Interviewer: The target is a SCO family protein from a Vulcanimicrobiota bacterium: MSIYRSLPRCVALLGVLAIAACARTAPKLYGTVLQPISPAPPLTAIDQNGVPFSLARERGRVLALYFGFTHCKDICPQTLAKLGAARAKSRLGSRVAILFVSVDPARDTPAALRAFFARVGVRAVGVTGTLAQMKAIWSAYGVDVQATRTDVGHSDFVYFIGPRGNLRIVGGDDMSIAQLASDMRGLAR

The starting binder is: DEEESEREEFKEQYILFRQIFGAFKKRYKRKLKKNGGKKLSKSARKRYKRMKQQYEQMKQEYEEMVQ

Backbone model:
């Protein structure tokens, strides 16, 4: 009788399933992970349609924050286009929102932001407001606006906020579209 | 009241800024290593210097506050 010879195959199949389940690892994040995890600083302002904006409006989404201005000729449109491409590659659709946070609110009116997004060809949320509102945001995220404007340089950071509203990752210009997309997928889980 | 609330707000701002600066410093050093130890662009060096100065000023204020 070969009944006991069949048990090794059944045990092996169960062992394979258990090994497969145990082989799953946490997704790799390519950006710089912030620890401990803490709530993202508020973004109390208005959007590109003049509607009040806050991070609560974006709960459930991965947010990619980029600080720039519409009169920036090269790097800001390039960064937005790159983030748009990464969102497309991630296949997450509306689960990723791209937030363009103004460092020049006097010129970055809601209409100027809409025109800018249309020129770049990216679906994004513009974040602008009074100078006081925007200064509070810049300070909280460590953005040096005056040096950015006079130096033509500005933050090369992309800040990633997870679906629960926590600041998770700092990325930058050295990340590929594939790496950005991978991080978007990792944070969406 | 107001003074205690402002102290707590500053402590929270410092703690978060410390994390942001730590991330920027790590990224800056990786770029420097990939560049064979050669200086990064003038604008990259200026941004790092300004951010480091802001961090050190906030750190000093924090340490004085918690003594």

Designer: Every structure and binding outcome here is a computed prediction; nothing is measured.

Interviewer: Binder R27, in helix 1, packs against target T32, F157 and G171 and forms a salt bridge with D174. True or false: R27D would boost affinity.

Designer: False; predicted affinity goes down, and no reliable pose emerges. Putting a negative charge near target D174 may be responsible in this design. R27 stays.

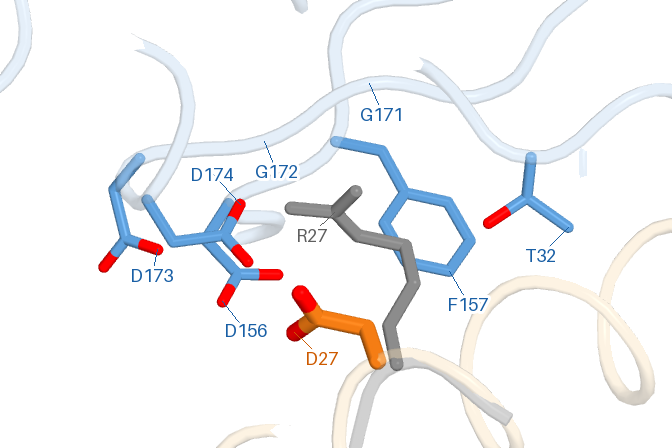
R27D overlaid on the earlier pose near target F157 and D174, with the old side chain gray, the new one orange and target residues blue. The close-ups each come from a single predicted structure, whose polar contacts are dashed; some don't hold up in repeat predictions, and the text doesn't count them.

Interviewer: Binder A44, in helix 2, has no steady target contact. Predict the consequence of A44R.

Designer: Probably no change in engagement. R44 pairs with target D173 while binder K31 loses its bridge to D156, so the effects may cancel. A44 stays.

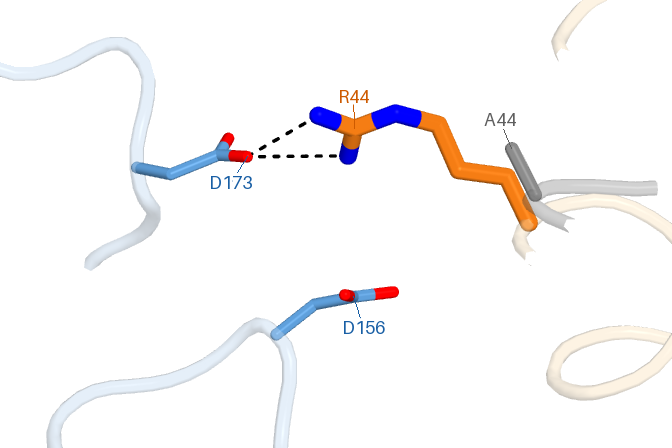
A44R with target D156 and D173.

Interviewer: Binder F24, in helix 1, rests on target F157. Which direction does binding move with F24L?

Designer: Nowhere; the prediction stays flat. Leucine packs against target F157, Y159 and V170, suggesting this patch accepts another large hydrophobic side chain. F24 is retained.

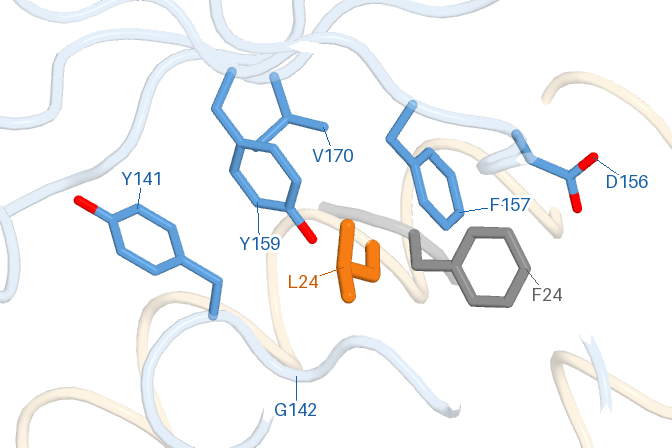
F24L with target F157, Y159 and V170.

Interviewer: Binder loop residue K39 has no steady contact, while S43 and M51 in helix 2 graze target D151 and G142, respectively. Would it bind better or worse after K39P, S43K and M51N?

Designer: Better, in the prediction, making this the best design so far. P39 stays off the target, K43 grazes its D151 and V152, and N51 its D144 and F157. Lysine may suit the acidic surroundings, but no single mutation can take the credit.

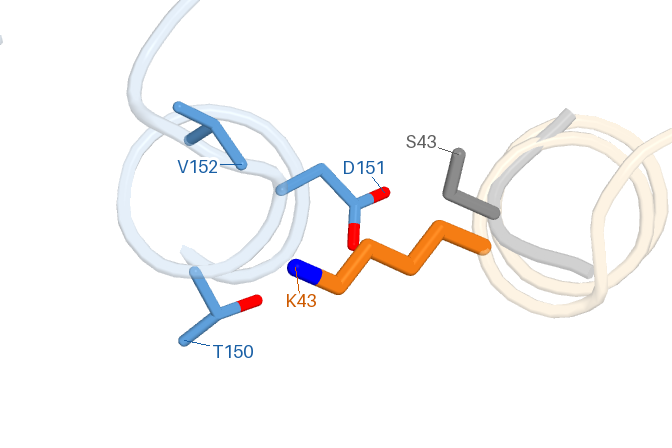
S43K with target D151 and V152.

Interviewer: Binder Q54, in helix 2, only brushes target G142. Evaluate Q54L: better, worse or equivalent?

Designer: A far worse binder is predicted, with no dependable pose, so it is dropped. This position may need a polar side chain, though such a light contact hardly explains so large a loss.

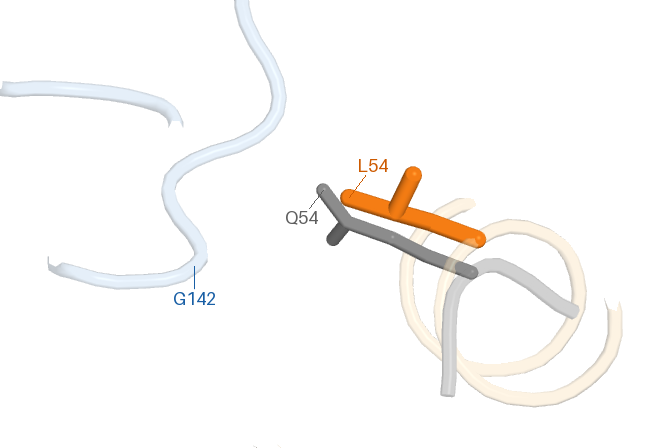
Q54L with target G142.

Interviewer: Binder L16 packs on target P41, K43 grazes D151 and V152, and R47 bridges to D156. True or false: L16V, K43N and R47L together would boost affinity.

Designer: False; modelled affinity falls, and none is kept. V16 still meets target P41, N43 grazes D151, and L47 lies against D144. A nonpolar leucine may suit that acidic area poorly, but the three effects cannot be separated.

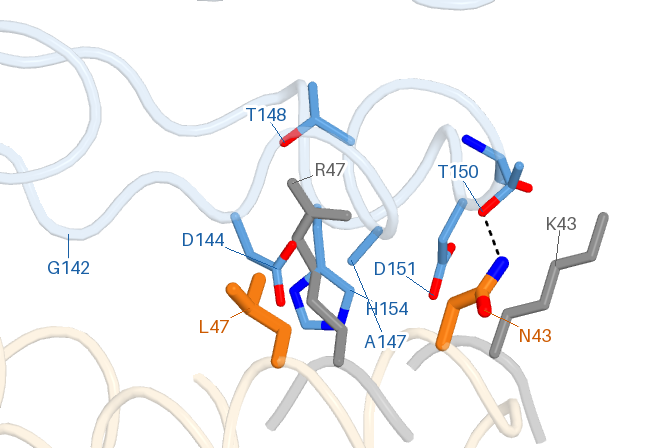
R47L and K43N with target D144, D151 and H154.

Interviewer: Back to binder Q54, brushing target G142. Predict the consequence of Q54R.

Designer: Probably stronger engagement, and this becomes the best design so far. R54 hydrogen-bonds to the backbone of target S139, although binder Q19 loses its bond to target Q35. Arginine seems to offer more reach than glutamine, with donors that leucine lacks.

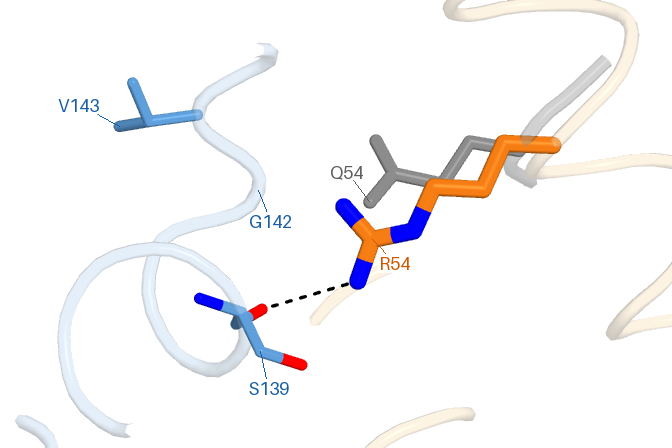
Q54R with target S139 and G142.

Interviewer: Binder F24 now packs against target F157 and Y159. Which way does binding move with F24G?

Designer: Downward, by prediction. Glycine hardly reaches target F157. It likely leaves the aromatic patch uncovered and may loosen the helix, so F24 stays.

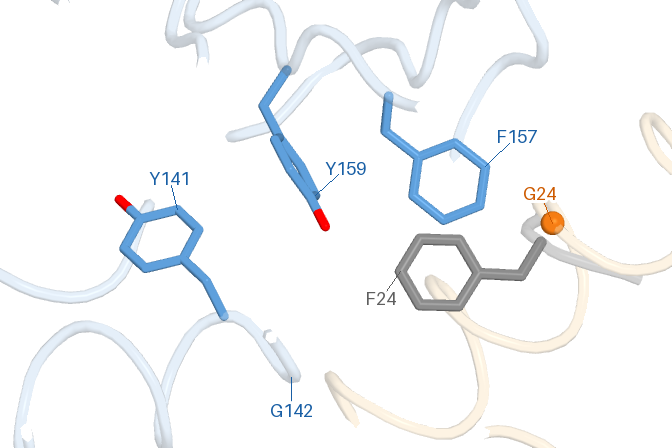
F24G with target F157 and Y159.

Interviewer: Binder L16 sits on target P41, F24 covers F157 and Y159, and N51 brushes G142 and D144. Better or worse after L16F, F24E and N51L?

Designer: Far worse, the prediction says, and the pose shifts. F16 meets target Y141, Y159 and L167, E24 hydrogen-bonds to T32, and L51 packs on F157. Binder I20 loses target Y141. Charge at position 24 or bulk at 16 could be to blame; all three are discarded.

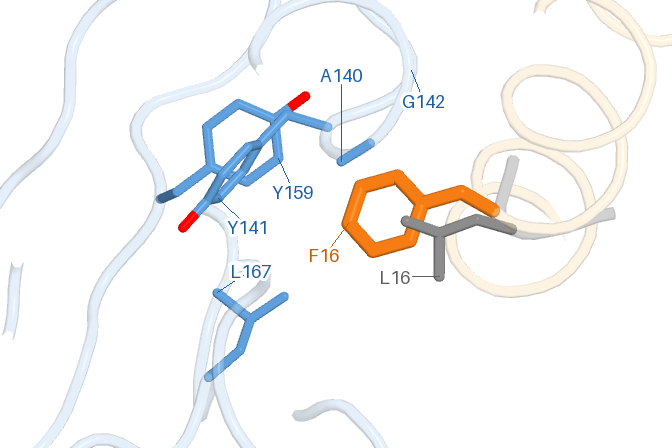
L16F with target Y141, Y159 and L167, the old binder overlaid on the new pose.

Interviewer: Binder R27 hydrogen-bonds to target T32, packs against F157, G171, G172 and M175, and bridges to D174. How does R27K rate?

Designer: As a worse binder, computationally, so it is set aside. K27 pairs with target D173 instead, and the pose moves, separating binder I20 from target Y141 and binder A23 from target V170. Positive charge alone apparently does not secure the fit.

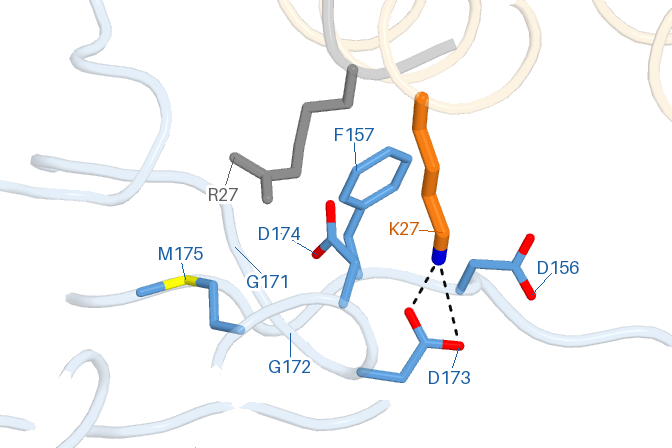
R27K with target F157, D173 and D174.

Interviewer: With R27 making those same contacts, true or false: R27D would boost the affinity of the best design so far.

Designer: True; predicted affinity rises greatly, and the mutation is carried forward. D27 packs on target F157, close to the like charge of D174, while binder K34 gains a bridge to target D174 and binder K43 one to target D151. Those may compensate, but the contacts do not fully explain the gain. The same mutation fared worse in the starting design, so its effect seems to depend on the intervening changes.

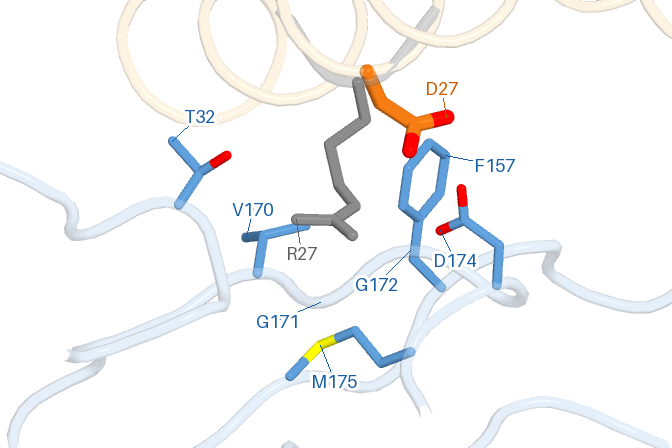
R27D with target F157 and D174.

Interviewer: Binder R47, in helix 2, forms a salt bridge with target D156. What follows from R47Q?

Designer: Probably stronger engagement, giving a new best design so far. Q47 hydrogen-bonds to the backbone of target H154. A well-placed neutral bond may be worth more here than the salt bridge, and leucine's side chain could make neither.

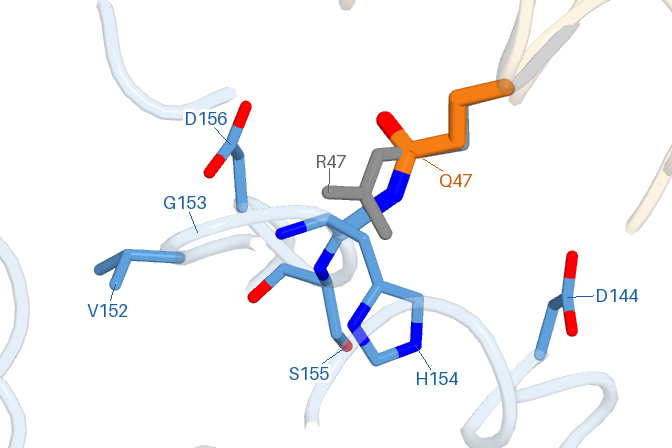
R47Q with target H154 and D156.

Interviewer: Binder A44 still lacks a steady contact. Which direction does binding move with A44R now?

Designer: It stays flat in the prediction, so A44 remains. R44 bridges to both target D156 and D173; perhaps those pairs barely repay the cost of displacing water.

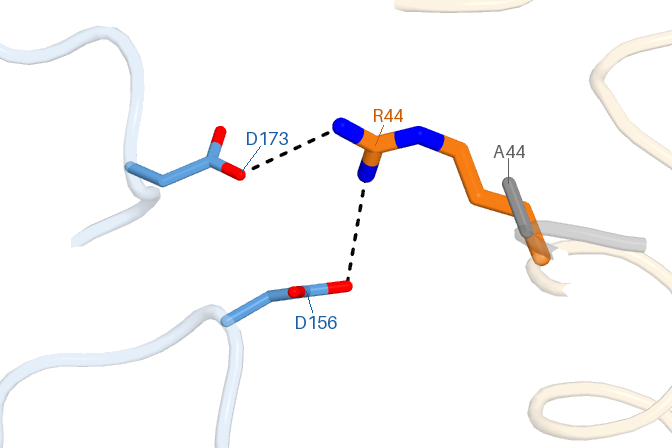
A44R with target D156 and D173.

Interviewer: Binder F24 packs against target G142 and F157, while K29 and Y48 make no steady contact. Better or worse after F24Q, K29M and Y48F?

Designer: Much worse, as modelled, and none is kept. Q24 still meets target F157 and hydrogen-bonds to G142's backbone; M29 and F48 stay off the target. Binder I20 loses target Y159, and binder R54 loses a bond to target S139. Polarity at 24 is a plausible cause, though not isolated.

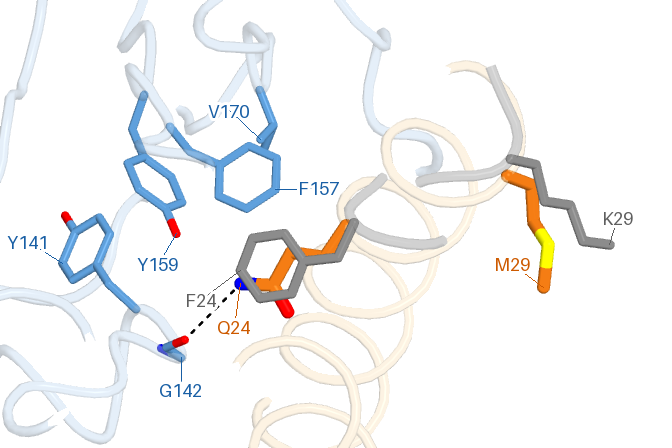
F24Q and K29M with target G142, F157 and Y159.

Interviewer: Binder K31, in helix 1, bridges to target D173. Evaluate K31Y.

Designer: A far worse binder is expected, and no trustworthy pose appears. Tyrosine removes a charge pair and probably fits this acidic loop badly. K31 stays.

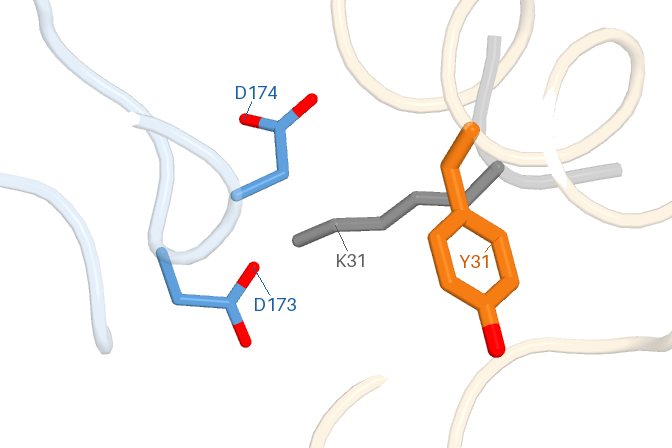
K31Y with target D173 and D174.

Interviewer: Binder D1 and R7 have no steady contacts, and F24 still covers target G142 and F157. True or false: D1S, R7K and F24Q would boost affinity.

Designer: False; computed affinity drops, and the candidate is rejected. S1 and K7 make no steady contact. Q24 again bonds to target G142, and binder I20 again loses target Y159. Two losses sharing F24Q cast suspicion on it, without proof.

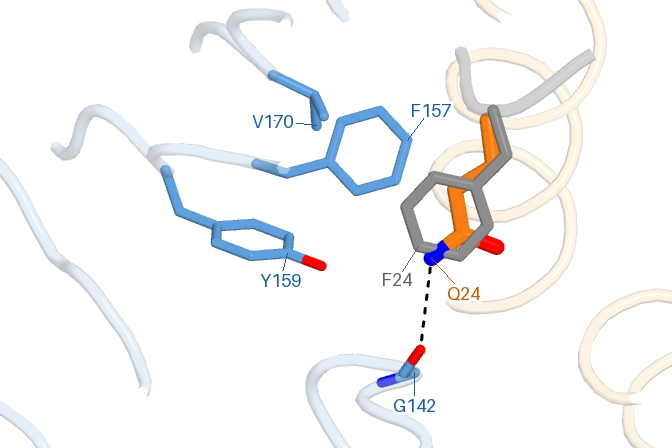
F24Q with target G142, F157 and Y159.

Interviewer: Binder R30, in helix 1, pairs with target D174. Predict the consequence of R30K.

Designer: Probably no change in engagement. Lysine keeps the salt bridge, so either positive side chain seems adequate. R30 is retained.

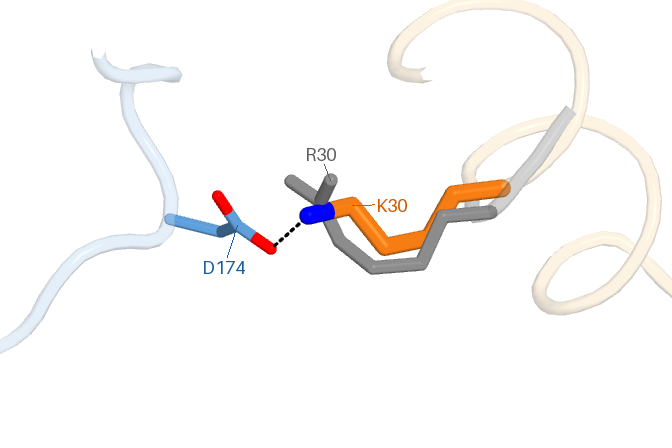
R30K with target D174.

Interviewer: Which design comes out best overall?

Designer: The one carrying R27D, K39P, S43K, R47Q, M51N and Q54R. It has a confidently modelled interface and is predicted to bind far better than the start: DEEESEREEFKEQYILFRQIFGAFKKDYKRKLKKNGGKPLSKKARKQYKRNKQRYEQMKQEYEEMVQ

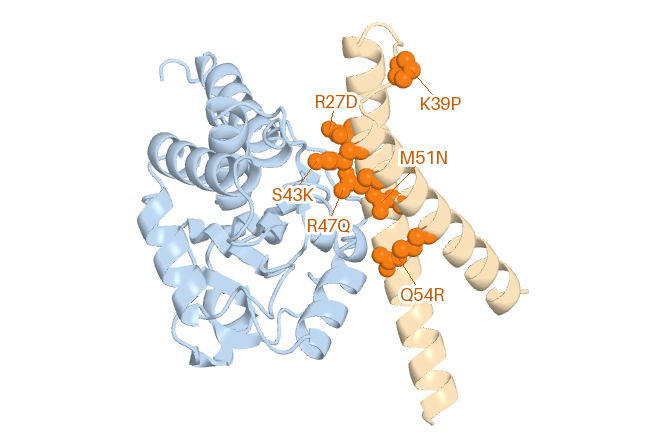
The final complex, with the target pale blue, the binder pale orange and side chains that differ from the start as orange spheres.

Interviewer: What does this target want from a binder?

Designer: The predictions favor a hydrophobic face on helix 1. Binder L16, F17, I20, A23 and F24 cover a target surface including P41, Y141, G142, F157, Y159, L167 and V170. Position 24 suits a large nonpolar side chain; glycine fares worse, as does every candidate with a polar residue there.

Further along, they favor positive charge facing the target's acidic loop: binder K31 against D173, with R30 and K34 against D174. Aspartate at binder position 27 is favored only in the later design.

On helix 2, they favor polar side chains that reach the target's backbone, Q47 to H154 and R54 to S139, while binder R50 pairs with target D144. They argue against leucine at binder position 54, tyrosine at 31 and lysine at 27, and against assuming that extra salt bridges, as at 44, will help.